# Substitutions in a nanobody modeled against the copper chaperone CopZ

Target, copper chaperone CopZ (Terrabacteria group): MRVRLQLAGMSCQHCVRAVTQALQGIAGVHAAEVSLEPQEAWVDYDPDQASLEAMRAAVEAEGYQVVAVDPVEG

Starting nanobody, numbered sequentially along the chain: QVQLVESGGGLVQPGGSLRLSCAASGFPFKYYIMSWVRQAPGEGFEWVSSIYPSGRTDDGDSAKGRFTTSRDDAKNTLYLQMSNLQPEDTGVYYCATTARYGGRYSFMSWGQGTQVTVSS

Backbone model:
């Protein structure tokens, strides 16, 4: 399953690495790709193991914000 | 900021037991895969075990039958119960936040480690 997180509060490549590692540490996340422009993350995950709550908690623990969540459908 | 602090190491005789703890803070511990990794003197790092939020464990060859990994999400603490310790178990034991990527474990944030010495 795949989701796009719209992020706020990131200002540098260090922030990108921190958020990437935070999302990758969640059990059930298979991949996380984070960018600064736009400020967003694309997350591939197993919905039986990982949750949007976990992703938000991980991003917020790094000091940034999840401002919107867009499910990705074909 | 991820912080991991290992404790419980010490000097023990062969055949002895130790319980290691890892106090975690600065991240939502209950959602994370956590691992124990060790380094013997003069050697590289060896994966010991991993534990999932469900409590499911994946044990390396060195841990099978002798070590039990557990977690207490209410206390944000990871544990390693070691038994029947042998001199080859001597080393520094680290806890780490862990990604599972491409079917393999990668270790991201590490503690400073706790020394385990098994000597007669």

All structures and binding changes reported here come from computational prediction, not measurement.

## Trial 1: G26S, Y31R and Y52H

The G26S/Y31R/Y52H variant's engagement with the target likely fades sharply relative to the starting design. Originally, Tyr31 in CDR1 shares a backbone hydrogen bond with target Ala27, hydrogen-bonds to Glu53 and packs against Glu53 and Ala54, whereas binder Gly26 and Tyr52 only graze CopZ. The variant has no reliable pose. Losing the Tyr31 ring is a plausible but unisolated cause.

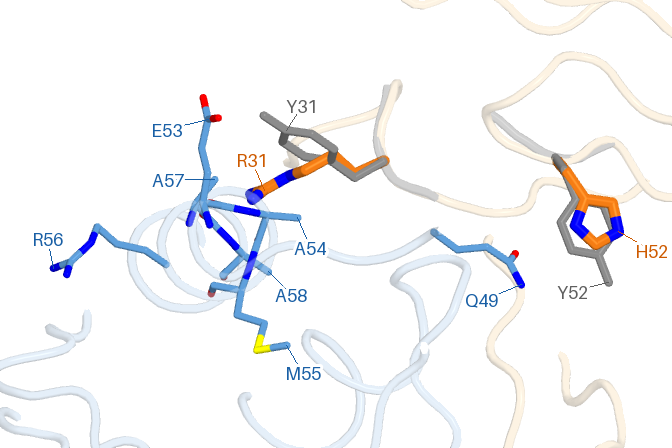
Y31R and Y52H laid onto the earlier pose near target Gln49, Glu53 and Ala54, with old side chains gray, new ones orange and target residues blue. These views use one predicted model apiece and draw its polar contacts as dashes; only those that persist from model to model count as bonds in the text.

## Trial 2: Y52W, P53L and Y101R

The modeled complex suggests that Y52W, P53L and Y101R together greatly loosen binding versus the running best, still the starting design. Pro53 in CDR2 originally rests on target Ala27, while the two tyrosines make marginal contacts. The variant cannot be placed with confidence. Bulkier CDR2 side chains may crowd the loop around Ala27.

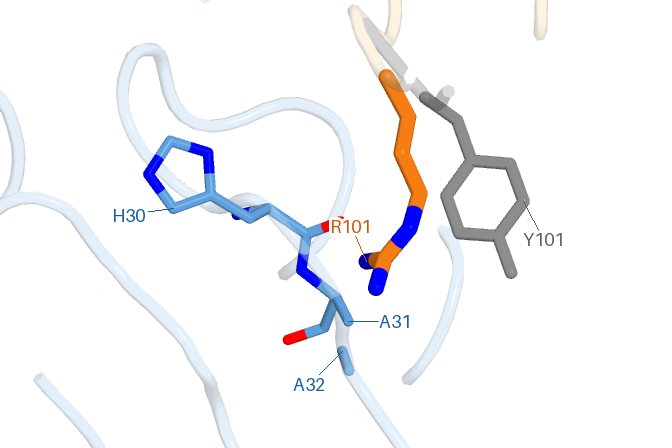
Y101R laid onto the earlier pose beside target His30, Ala31 and Ala32.

## Trial 3: P28G

For P28G, the predicted outcome is a large loss of affinity. Pro28 in CDR1 lies against the target's helical Ala57 and Ala58, and no dependable pose remains with glycine. The substitution removes a nonpolar ring and frees the backbone, probably costing both packing and loop rigidity.

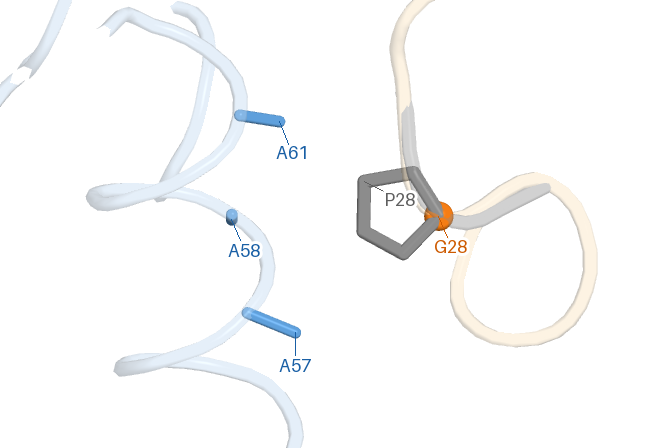
P28G laid onto the earlier pose near target Ala57, Ala58 and Ala61.

## Trial 4: Y32F, R100K and Y101T

The Y32F/R100K/Y101T variant's engagement with the target likely intensifies, and it becomes the running best. Tyr32 in CDR1 hydrogen-bonds to the backbone of target Ala22 and packs on Gly25 and Ile26. Phe32 gives up that bond and packs against all three, which may suit this largely nonpolar patch. In CDR3, position 100 still only brushes target Val29 and His30, and position 101 only His30. No single substitution can be credited.

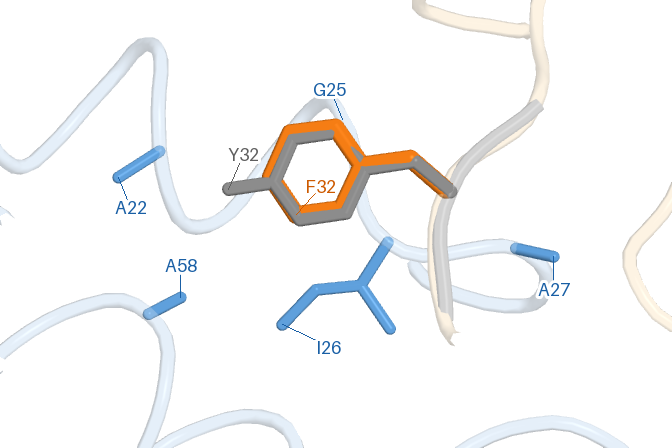
Y32F beside target Ala22, Gly25, Ile26 and Ala58.

## Trial 5: F32Y, I33F and T101Y

The modeled complex suggests that F32Y, I33F and T101Y, versus the running best, loosen binding considerably. Tyr32 regains its hydrogen bond to target Ala22, and Tyr101 packs on target His30. Like Ile33, Phe33 keeps a backbone hydrogen bond with target Gly25 and lies against Ala27. These contacts do not explain the decline.

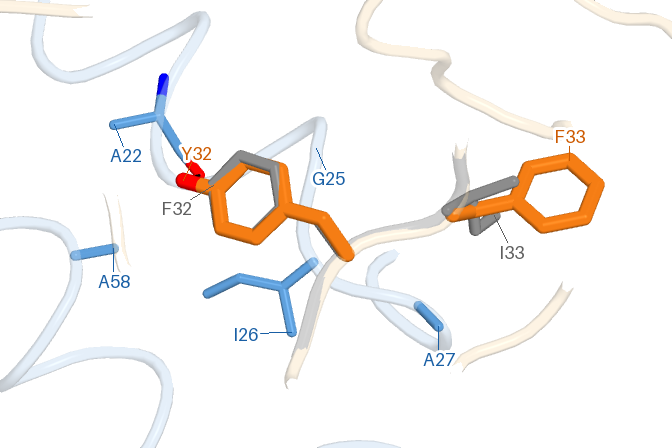
F32Y and I33F near target Ala22, Gly25, Ile26 and Ala27.

## Trial 6: K100T

For K100T, the predicted outcome is a gain of affinity, and the substitution is carried forward. Lys100 skims target Val29 and His30, while Thr100 skims only Val29. With no new contact at this position, the reason is unclear, although a short, neutral side chain may fit the interface edge better than a long, charged one.

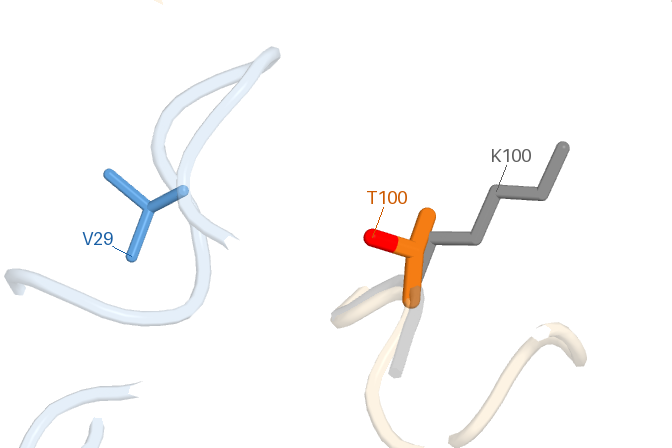
K100T next to target Val29.

## Trial 7: P28I, F32Y and T101Y

The P28I/F32Y/T101Y variant's engagement with the target likely fades markedly. In the running best, Pro28 packs on target Ala57 and Ala58, Phe32 reaches Ala58 as well as Ala22, Gly25 and Ile26, and Thr101 is peripheral. The variant yields no credible pose. Altering two residues that share Ala58 may disturb their joint fit.

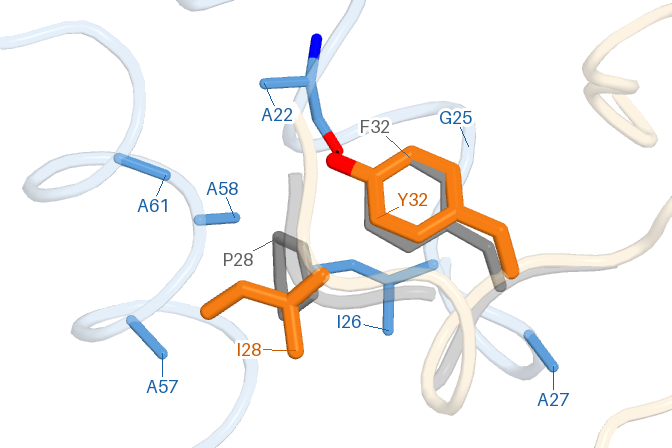
F32Y and P28I near target Ala22, Ile26, Ala57 and Ala58.

## Trial 8: T98S

The modeled complex suggests that T98S loosens binding relative to the running best. Either residue at this CDR3 position makes only glancing contact with target Gln24 and Gly25, so the contacts offer no explanation. The branched threonine may help support the loop's shape.

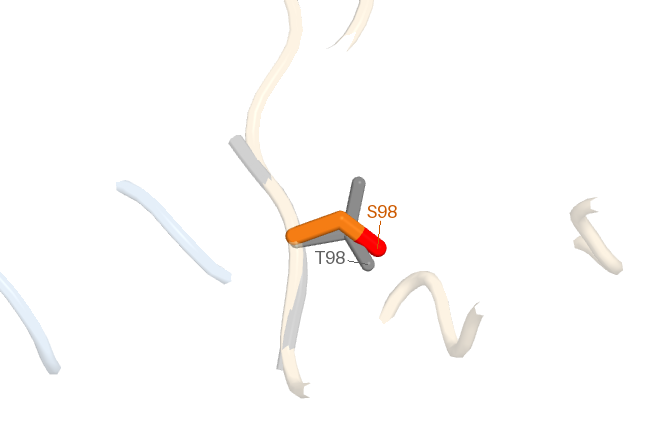
T98S, with no target residue close enough to be drawn.

## Trial 9: F32I

For F32I, the predicted outcome is a steep loss of affinity. Phe32 spans target Ala22, Gly25, Ile26 and Ala58, whereas the isoleucine variant has no trustworthy pose. Hydrophobicity alone appears insufficient, perhaps because a shorter, branched side chain cannot bridge the two helices as a flat ring does.

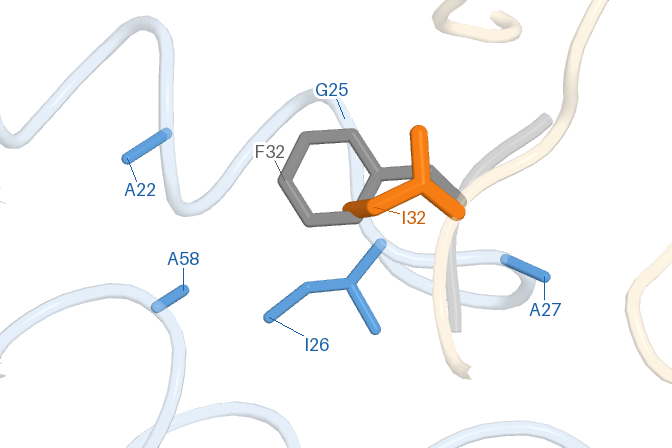
F32I among target Ala22, Gly25, Ile26 and Ala58.

## Trial 10: Y31R, P53L and S109G

The Y31R/P53L/S109G variant's engagement with the target likely falls far below that of the running best. There, Tyr31 packs on target Ala54 and keeps its backbone bond with Ala27, Pro53 rests on Ala27, and Ser109 grazes Gln21. The variant's placement is uncertain. Two packing residues around Ala27 change together, so their effects cannot be separated.

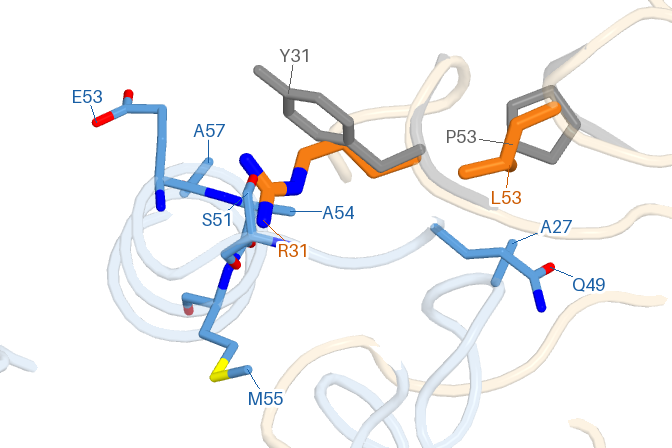
Y31R and P53L laid onto the earlier pose near target Ala27, Glu53 and Ala54.

## Trial 11: F32R

The modeled complex suggests that F32R greatly loosens binding versus the running best. No reliable pose survives the replacement of the ring that covers target Ala22, Gly25, Ile26 and Ala58. These residues offer no acidic partner, so burying arginine's charge here is probably costly.

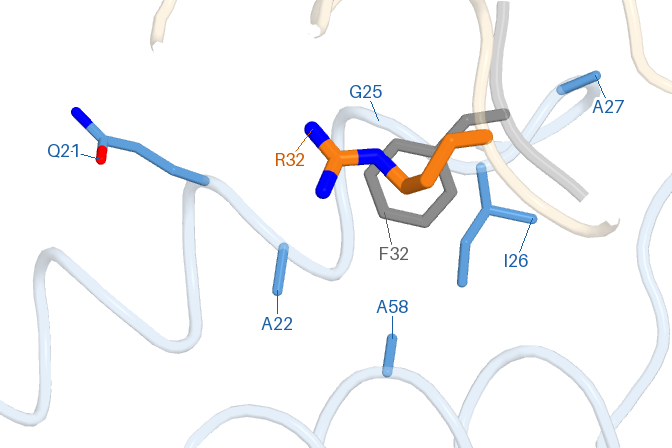
F32R near target Gln21, Ala22, Gly25, Ile26 and Ala58.

## Trial 12: Y31N

For Y31N, the predicted outcome is a large loss of affinity, with no confidently placed complex. Asparagine could in principle keep Tyr31's backbone bond to target Ala27. The loss therefore points to the side chain, plausibly the ring's packing on target Ala54.

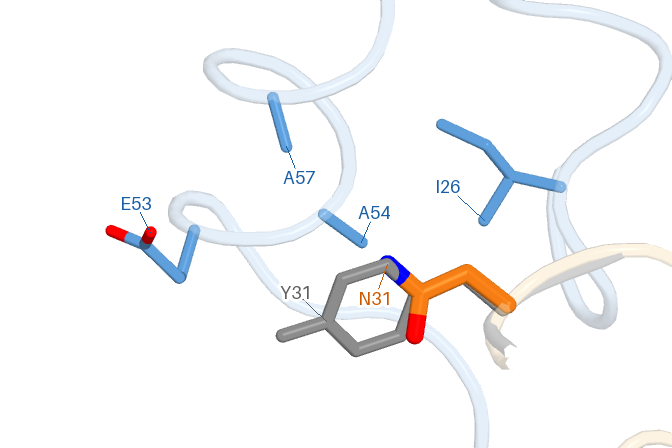
Y31N laid onto the earlier pose near target Ile26, Glu53, Ala54 and Ala57.

## Trial 13: Y52F

The Y52F variant's engagement with the target likely fades. Both rings at this CDR2 position lightly touch target Ala27 and Gln49, leaving the difference unexplained by contacts. The hydroxyl may be useful at this edge of the interface, though it makes no identified hydrogen bond to CopZ.

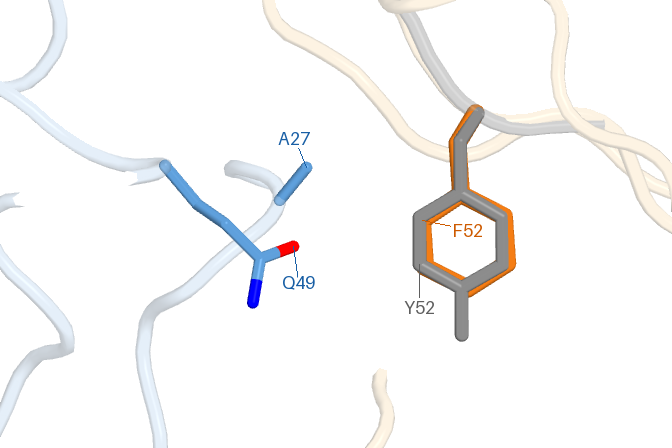
Y52F beside target Ala27 and Gln49.

## Trial 14: P53I, T100R and M108H

The modeled complex suggests that P53I, T100R and M108H together loosen binding substantially. In the running best, Pro53 packs on target Ala27, Thr100 brushes Val29, and Met108 in CDR3 lies against Gln21 and Gln24. The variant lacks a dependable pose. Histidine may follow the helix surface less well than flexible methionine, but the other substitutions could equally be responsible.

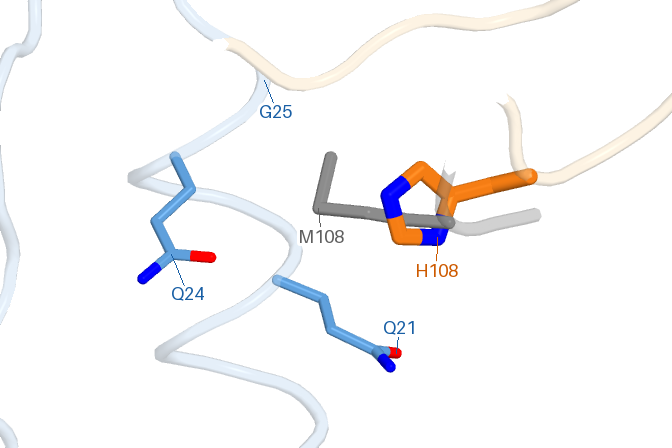
M108H near target Gln21, Gln24 and Gly25.

## Trial 15: P28N

For P28N, the predicted outcome is a severe loss of affinity. Proline's packing on target Ala57 and Ala58 gives way to an unresolved pose. As with glycine, the backbone constraint is lost, and a polar amide is probably a poor match for two methyl groups.

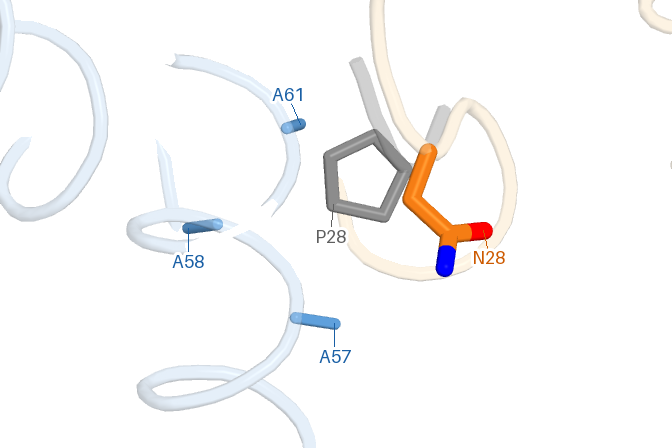
P28N near target Ala57, Ala58 and Ala61.

## Trial 16: Y31N, F32R and I33E

The Y31N/F32R/I33E variant's engagement with the target likely fades sharply, and no credible pose emerges. The original three residues supply backbone bonds to target Gly25 and Ala27 and much of the nonpolar packing. Y31N and F32R are each strongly unfavorable alone, so the result says little about Glu33.

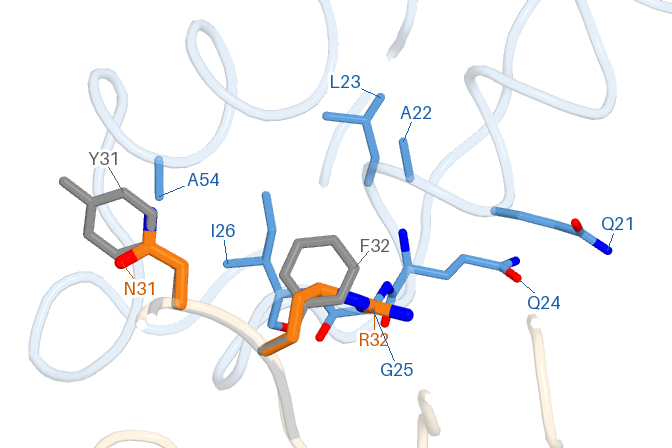
F32R and Y31N laid onto the earlier pose near target Ala22, Gly25, Ile26 and Ala54.

## Trial 17: G26M, F27W and A99Y

The modeled complex suggests that G26M, F27W and A99Y greatly loosen binding versus the running best. Before substitution, binder Gly26 and Phe27 graze target Ala61, Gly26 also grazes Glu62, and Ala99 in CDR3 packs on Gln24. The variant cannot be positioned reliably. All three residues grow, so crowding is a possible cause.

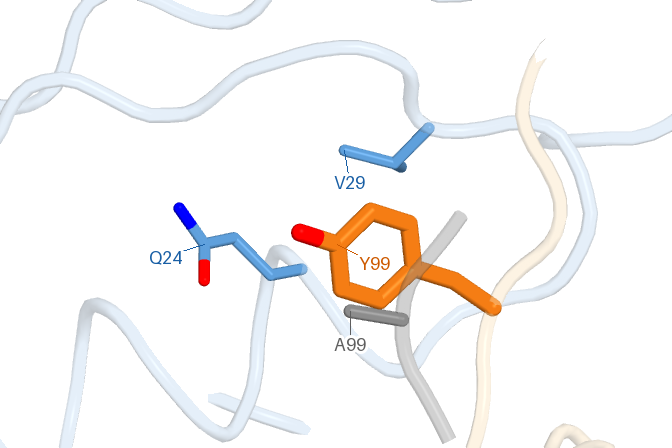
A99Y near target Gln24 and Val29.

## Trial 18: Y31V

For Y31V, the predicted outcome is a large loss of affinity, again without a reliable pose. Valine is nonpolar but may be too short to replace Tyr31 against target Ala54. Together with Y31N, this suggests that the position needs the ring's reach and breadth.

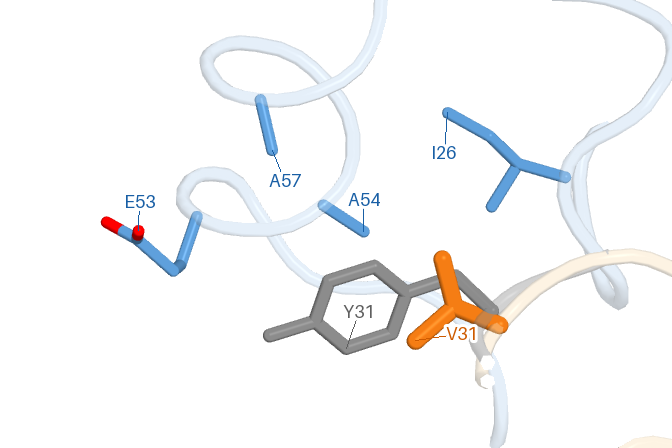
Y31V laid onto the earlier pose near target Ile26, Glu53, Ala54 and Ala57.

## The overall best design

The best design comes from trial 6 and differs from the start by Y32F, R100T and Y101T. Its predicted binding is far better than the starting design's, and its interface is modeled with moderate confidence.

Final sequence: QVQLVESGGGLVQPGGSLRLSCAASGFPFKYFIMSWVRQAPGEGFEWVSSIYPSGRTDDGDSAKGRFTTSRDDAKNTLYLQMSNLQPEDTGVYYCATTATTGGRYSFMSWGQGTQVTVSS

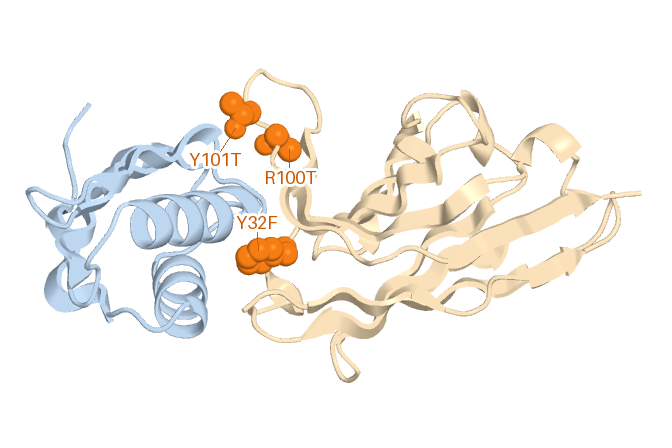
The whole final complex, with the target pale blue, the binder pale orange and side chains that differ from the start as orange spheres.

## What the predictions favor against CopZ

The predictions favor a CDR1 that fits closely over two alanine-bearing helices and the adjoining loop of CopZ. Binder Pro28 supplies a compact, rigid ring against target Ala57 and Ala58, Tyr31 an aromatic ring against Ala54, and Phe32 a nonpolar ring across Ala22, Gly25, Ile26 and Ala58. The backbones of binder Tyr31 and Ile33 hydrogen-bond to target Ala27 and Gly25, respectively.

Around this core, binder Ile33 and Pro53 pack on target Ala27, Ala99 on Gln24, and Met108 on Gln21 and Gln24. These four are changed only in combinations, so keeping them is prudent although their individual requirements are unknown. At the binder's periphery, threonine is favored over lysine at 100 and over serine at 98, and tyrosine over phenylalanine at 52. Thr101 accompanies a predicted gain but is never tested alone.

The predictions argue most clearly against glycine or asparagine at binder position 28, small side chains at 31, and a branched aliphatic or positively charged side chain at 32.